The target is a bacterial protein containing a lysozyme inhibitor LprI N-terminal domain.

Target sequence: MQQLESLYRQGYQSEVVDRTLEKMIALENAQTRRELEIIEADLQVYERQYQMTSRDFQERFHDGELGDGADYFEWSALCDMAQILRERLHALQSER

The binder is a nanobody, which starts as: QVQLQESGGGLVQAGGSLRLSCAASGGTSSIYAVGWFRQAPGKEREFVAASFWLTGSTYYADSVRGRFTISRDNAKNTVYLEMNSLKPEDTAVYYCAAIEPGVLGIDRPEKYAFWGQGTQVTVSS

The two are predicted to dock like this:
């Protein structure tokens, strides 16, 4: 009986840890997707306002071809946030 | 229901330094950015600096760039404004404010949903 109880406990603890980790990953994934959706909607606002894709904006902003201003800074920051969140989603999808 | 509380204001001589604090509580997951604004008597509220919550990226008004530094202590949910090389023109009530996710316009006070009570900074000189 001791061997059976030991194996049961080890299996139970491993299963509980695995299920807890899976729940944590799923919650983090859902949160990250919601954040990315909000930021992508904001990027579309700027893309429409300035008639430029965010990719083209980043290249020109990085090259110093655009002026300064709060809009360009905010647009650039949103691009960086989106990239961080996309990388986070990729990492979360690579987890079990 | 974000709540913001400034501290650290006071009287300082021109050329001096002062550090303001903005403590955030009550649901900081609703913060997209924290901004500092200031208002001198008879003038409109003016943008000073902002920091994005996720990235820590910072943006400064031209009048303070190079003299003021915004930073954050994540463990305390507190944003700081370090003010160096202070000038009499910096005299104002300083406010911290927070903008919600999805709201654009970090330099526009009407876009900020949550405001502190303000702290007086007086630069003599």
């Amino acid at each position: 009986m001791q061997q059976l109880e030991s194996l049961y406990r080890q299996g139970y603890q491993s299963e509980v840890v695995d299920r807890t980790l899976e729940k944590m990953i799923a919650l983090e994934n859902a949160q990250t997707r919601r954040e990315l959706e909000i930021i992508e909607a904001d990027l579309q606002v700027y893309e429409r306002q300035y008639q430029m894709t965010s990719r083209d904006f980043q290249e020109r902003f990085h090259d110093g071809e655009l002026g300064d201003g709060a809009d360009y800074f905010e647009w650039s920051a949103l691009c960086d946030m989106a990239q961080i969140l996309r990388e986070r989603l990729h990492a979360l999808q690579s987890e079990r | 229901q974000v709540q913001l509380q400034e501290s650290g204001g006071g009287l300082v001589q021109a050329g001096g330094s002062l550090r303001l604090s903005c403590a955030a509580s009550g649901g900081t997951s609703s913060i997209y950015a924290v901004g500092w604004f200031r208002q001198a008597p008879g003038k409109e509220r003016e943008f000073v600096a902002a920091s994005f919550w996720l990235t820590g990226s910072t943006y400064y008004a031209d009048s303070v760039r190079g003299r003021f530094t915004i930073s954050r202590d994540n463990a305390k949910n507190t944003v700081y404004l370090e003010m160096n090389s202070l000038k009499p023109e910096d005299t104002a009530v300083y406010y911290c404010a927070a903008i919600e996710p999805g709201v654009l316009g970090i330099d526009r006070p009407e876009k900020y949903a949550f405001w502190g009570q303000g702290t007086q900074v007086t630069v003599s000189s």

The target's site is mostly helical, mixing acidic residues (E35, D42, E74, D80) with hydrophobic ones (I38, I39, V45, Y46, F73, M81, I84, L85). Numbering runs sequentially along each chain, not by an antibody scheme. Nothing here is measured; structures and binding outcomes alike are computed. Each mutant is built on the best design so far, called the reference, and compared with it.

Problem 1. Binder Y32 in CDR1 hydrogen-bonds to target E74 and rests against L78 and M81. In CDR3, E100 has no lasting contact, while I106 meets target F73 and E74. What would you expect from Y32K, E100R and I106V together?

Solution. Expect stronger binding; this mutant becomes the reference. K32 forms a salt bridge with target E74 and keeps M81, V106 preserves a backbone hydrogen bond to E74, and R100 finds no steady partner. Added positive charge plausibly suits this acidic surface, but no edit can be credited alone.

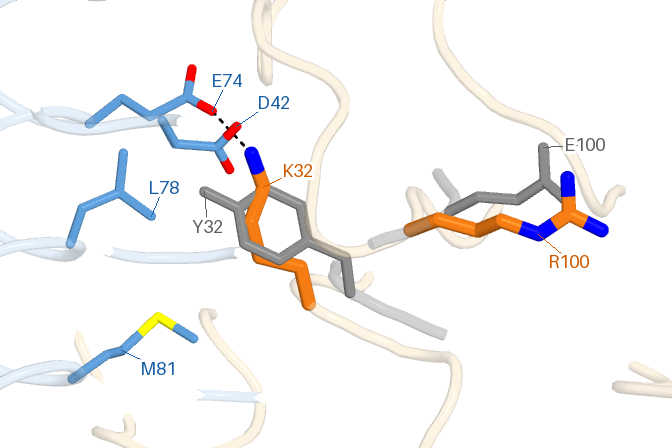
Y32K and E100R near target D42, E74, L78 and M81, with old side chains gray, new ones orange and target residues blue. The close-ups each come from a single predicted structure, whose polar contacts are dashed; the text follows the consensus of the predictions, so the two can differ.

Problem 2. Binder T55 in CDR2 lies against target D80 and M81. What verdict would you give T55R?

Solution. Strongly unfavourable; predicted binding falls sharply. The mutant cannot be placed reliably on the target, so its contacts are unknown. Arginine may be too bulky here, despite the neighbouring acid.

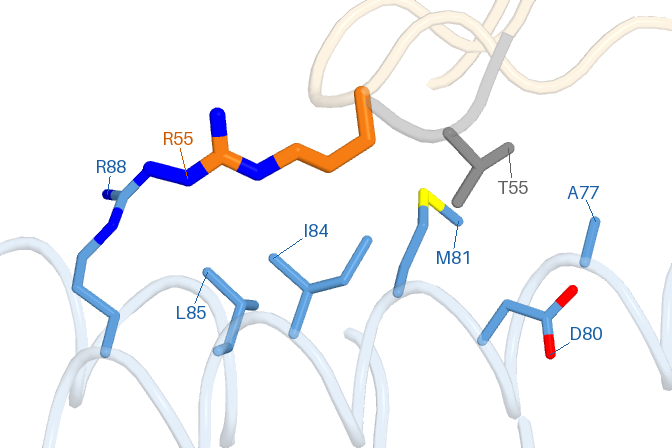
T55R near target D80, M81, I84 and R88.

Problem 3. Binder D107 in CDR3 touches target A70. What is the expected outcome of D107N?

Solution. Binding is predicted to be about unchanged, and the reference stays. N107 touches the same alanine, suggesting that this contact needs no charge.

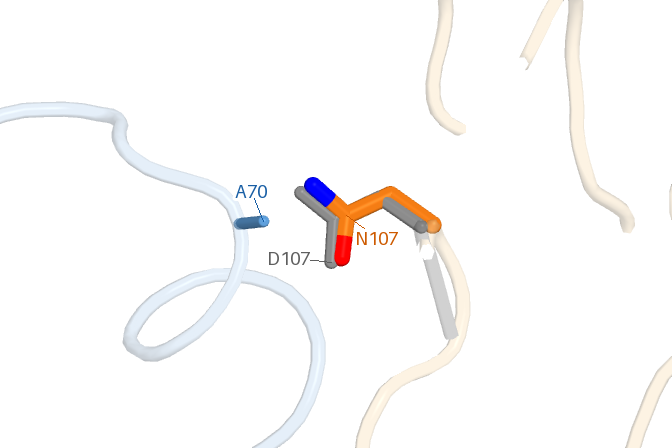
D107N beside target A70.

Problem 4. Binder L54 in CDR2 covers target M81, I84 and L85. Binder T58 grazes target F73, and the backbone of G102 in CDR3 hydrogen-bonds to target D42. Are L54F, T58R and G102I together enhancing, neutral or detrimental?

Solution. Highly detrimental to predicted affinity. F54 keeps only target M81, I102 trades the D42 bond for contact with target I38, and R58 still grazes F73. Poorer hydrophobic fit at 54 or crowding at 102 could be responsible.

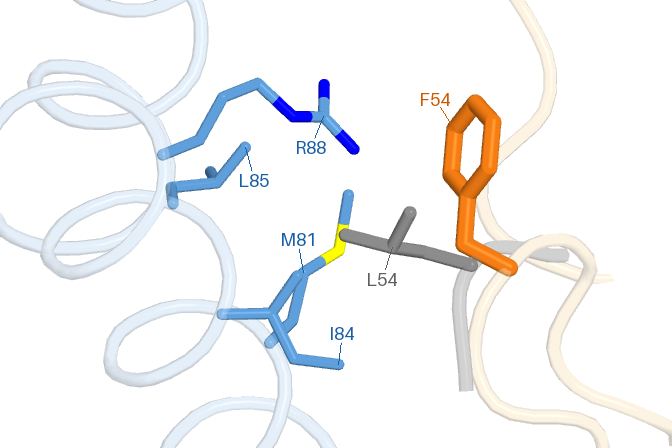
L54F near target M81, I84, L85 and R88.

Problem 5. In CDR3, the backbones of G102 and G105 hydrogen-bond to target D42 and E74 respectively, while L104 nestles against target D42, V45 and Y46. Would a mutant with G102A, L104M and G105L outcompete the reference?

Solution. No, it is predicted to lose badly. No trustworthy bound arrangement emerges. These edits may together distort the loop, but their effects cannot be separated.

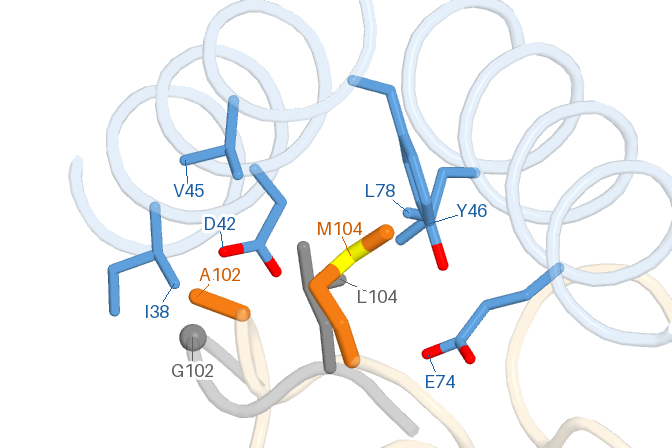
L104M and G102A, laid onto the reference pose, near target I38, D42, V45 and Y46.

Problem 6. Binder T58 only brushes target F73. Does T58R alone leave binding intact?

Solution. Yes, predicted binding is essentially untouched, and the edit is not kept. R58 remains peripheral, which points to L54F, G102I or both as the trouble in Problem 4.

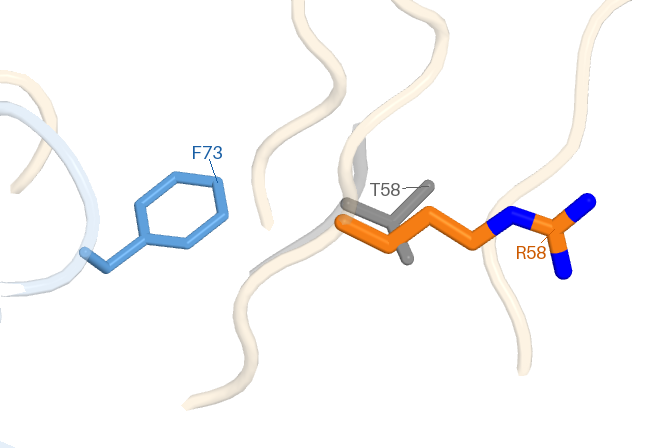
T58R beside target F73.

Problem 7. Binder P101 in CDR3 sits in faint contact with target I38, I39 and D42. What would you expect from P101L?

Solution. Expect stronger binding; this mutant becomes the reference. L101 settles against target E35, I38 and I39. Covering the two isoleucines apparently outweighs the loss of the hydrogen bond from binder G102 to target D42.

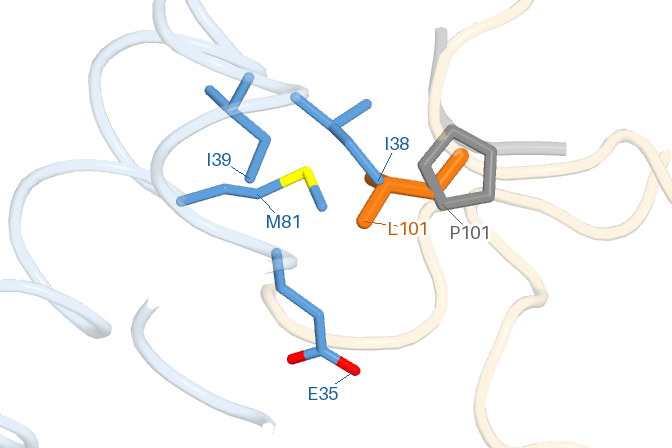
P101L near target E35, I38, I39 and M81.

Problem 8. Binder L101 now lies against target E35, I38 and I39. What verdict would you give L101F?

Solution. Unfavourable; predicted binding goes down. F101 keeps target I39 but leaves E35 and I38 for M81, which binder K32 no longer touches. A flat ring seems to fit this patch less well than branched leucine.

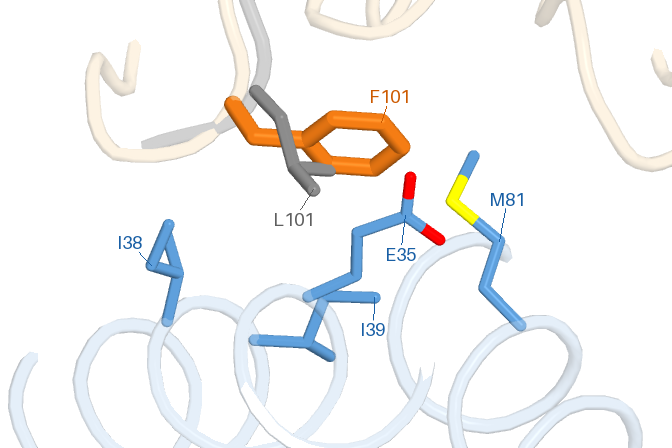
L101F near target E35, I38, I39 and M81.

Problem 9. Binder T55 touches target D80 and M81, binder L104 meets target D42, V45 and Y46, and the G105 backbone bonds to target E74. What is the expected outcome of T55K, L104R and G105R?

Solution. Diminished binding is predicted. Yet K55 and R104 form salt bridges with target D80 and D42 respectively, and R105 keeps the backbone bond. Binder L54 loses target I84. The new ion pairs may not repay the cost of stripping water from their charges.

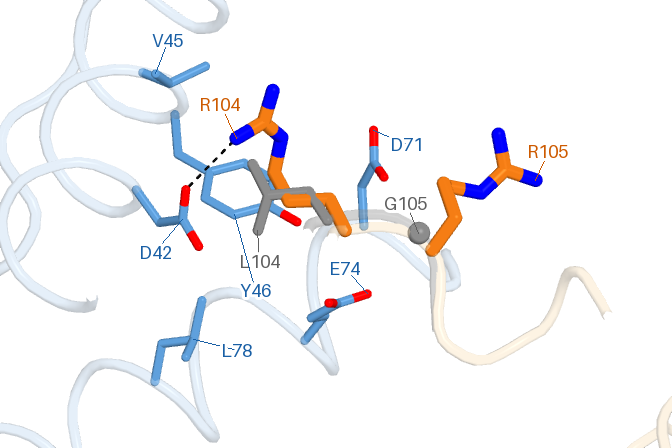
L104R and G105R near target D42, Y46, D71 and E74.

Problem 10. Binder F52 in CDR2 sits against target F73, E74, A77 and M81. Is F52Y enhancing, neutral or detrimental?

Solution. Neutral for predicted affinity, so F52 stays. Y52 gains a hydrogen bond to target E74 but loses M81, changes that may cancel.

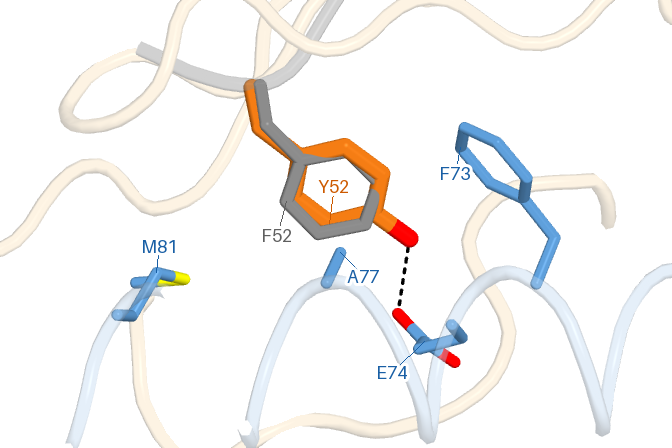
F52Y near target F73, E74, A77 and M81.

Problem 11. Binder S29 in CDR1 skims target Q31. Would the S29T mutant outcompete the reference?

Solution. Plausibly not; they are predicted to be evenly matched, and S29 stays. T29 makes the same glancing contact, so its extra methyl probably buries little surface.

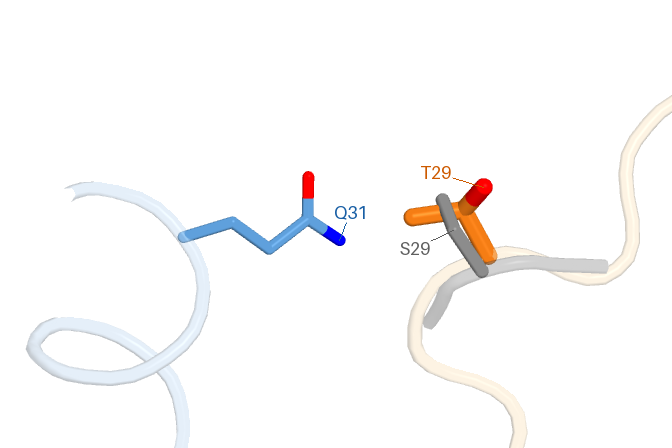
S29T beside target Q31.

Problem 12. Binder G105 hydrogen-bonds to target E74 through its backbone. Does G105K leave binding intact?

Solution. Yes, modelled binding is about the same, and the reference stands. K105 keeps that bond and adds a salt bridge to target D71, perhaps too exposed to water to help. Glycine is evidently not essential here.

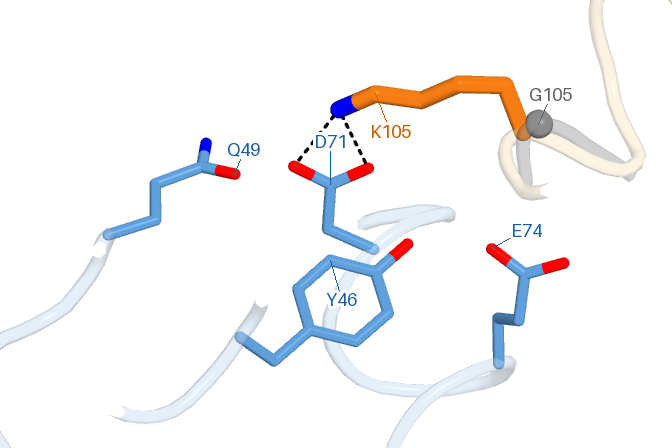
G105K near target Y46, Q49, D71 and E74.

Problem 13. Binder Y59 in CDR2 covers target G69, A70 and F73 and hydrogen-bonds to the A70 backbone. Binder G102 grazes target I38 and D42, while binder L104 meets target D42, V45 and Y46. What would you expect from Y59L, G102Y and L104V?

Solution. Expect much weaker binding. L59 loses the hydrogen bond and target G69, V104 loses target V45, and Y102 adds no firm contact. Binder F52 and S57 also part from target F73. The eroded packing probably outweighs a new salt bridge from binder K32 to target D42.

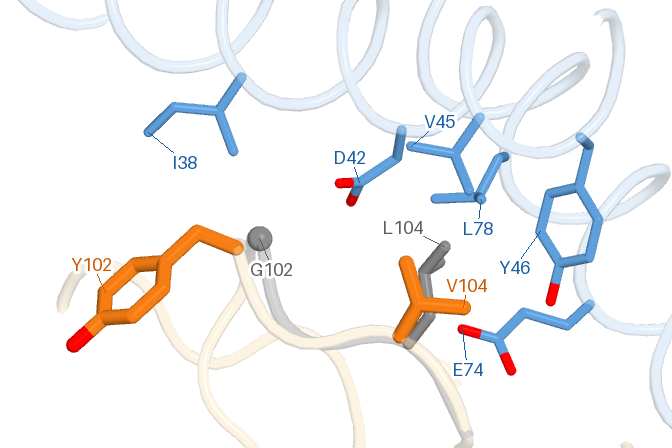
L104V and G102Y near target I38, D42, V45 and Y46.

Problem 14. Binder T58 still only brushes target F73. What verdict would you give T58V?

Solution. Neutral; predicted binding is flat, and T58 stays. V58 makes the same faint contact, while binder S57 loses target F73. Neither contact seems to contribute much.

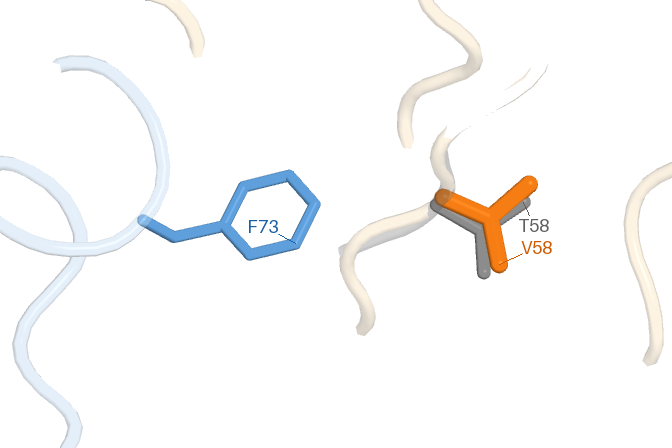
T58V beside target F73.

Problem 15. Binder K32 pairs with target E74 and touches M81, binder F52 meets target F73, E74, A77 and M81, and A113 in CDR3 has no lasting contact. What is the expected outcome of K32L, F52Y and A113S?

Solution. Binding is predicted to diminish. L32 keeps target M81 but cannot form the salt bridge, Y52 and V106 no longer press against target E74, and S113 stays unengaged. Since F52Y alone is neutral, losing the lysine is the likeliest cause, though it is not isolated.

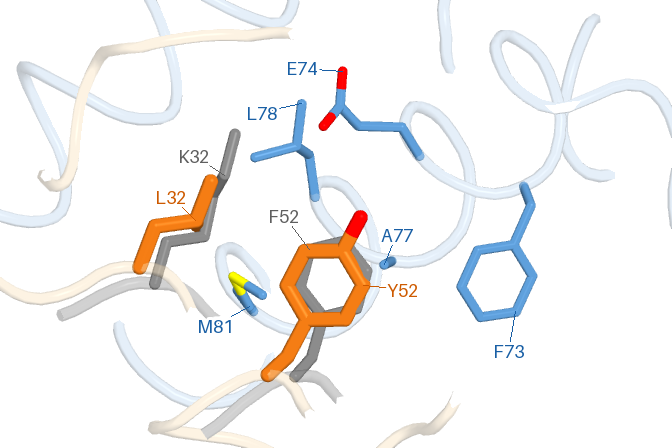
F52Y and K32L near target F73, E74, L78 and M81.

Problem 16. Binder F52 and Y59 together cover target G69, A70, F73, E74, A77 and M81, while binder G102 grazes target I38 and D42. Are F52R, Y59Q and G102S enhancing, neutral or detrimental?

Solution. Highly detrimental to predicted affinity. The binder shifts to a different pose, where R52 pairs with target D71 and touches E74, Q59 keeps only target A70, and S102 skims target V45. Removing both aromatic rings probably costs the binder its seat around target F73.

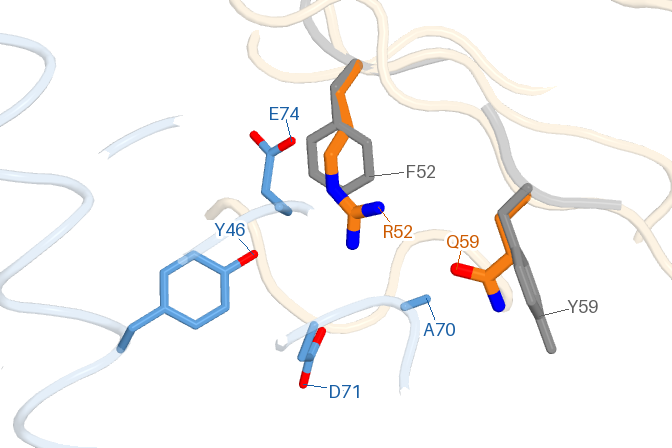
F52R and Y59Q near target Y46, A70, D71 and E74, with the reference laid onto the mutant's pose.

The best design is the mutant from Problem 7, carrying Y32K, E100R, P101L and I106V. It is predicted to bind far better than the start, and its interface is modelled with confidence.

Final sequence: QVQLQESGGGLVQAGGSLRLSCAASGGTSSIKAVGWFRQAPGKEREFVAASFWLTGSTYYADSVRGRFTISRDNAKNTVYLEMNSLKPEDTAVYYCAAIRLGVLGVDRPEKYAFWGQGTQVTVSS

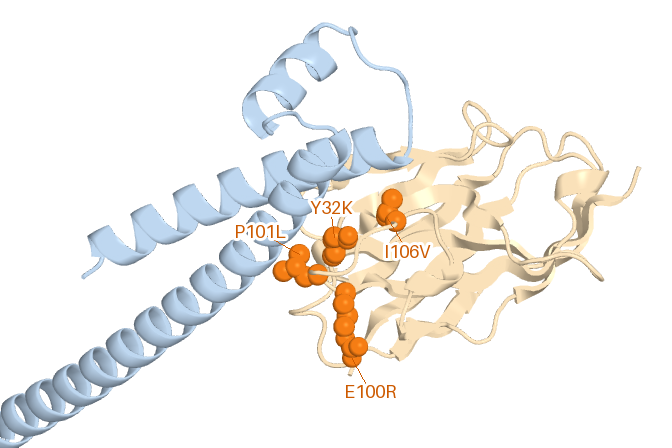
The final complex, with the target pale blue, the binder pale orange and side chains that differ from the start as orange spheres.

The predictions favour a binder that surrounds target E74 with polar partners and covers the nearby hydrophobic patches. Lysine at binder position 32 supplies a salt bridge, and the backbones of 105 and 106 supply hydrogen bonds. Leucine suits 101 against target I38 and I39, the only gain traced to a single edit. The favoured design also keeps leucine at 54 against target M81, I84 and L85, leucine at 104 against target V45 and Y46, and aromatic rings at 52 and 59 around target F73.

Binder positions 29, 58, 105 and 107 tolerate the single edits tried, without predicted gain. The predictions argue against arginine at 55 and phenylalanine at 101. Less directly, through combined edits, they discourage replacing binder K32, L54, Y59, G102 or L104. An extra salt bridge does not by itself promise better predicted binding, especially when hydrophobic packing is lost.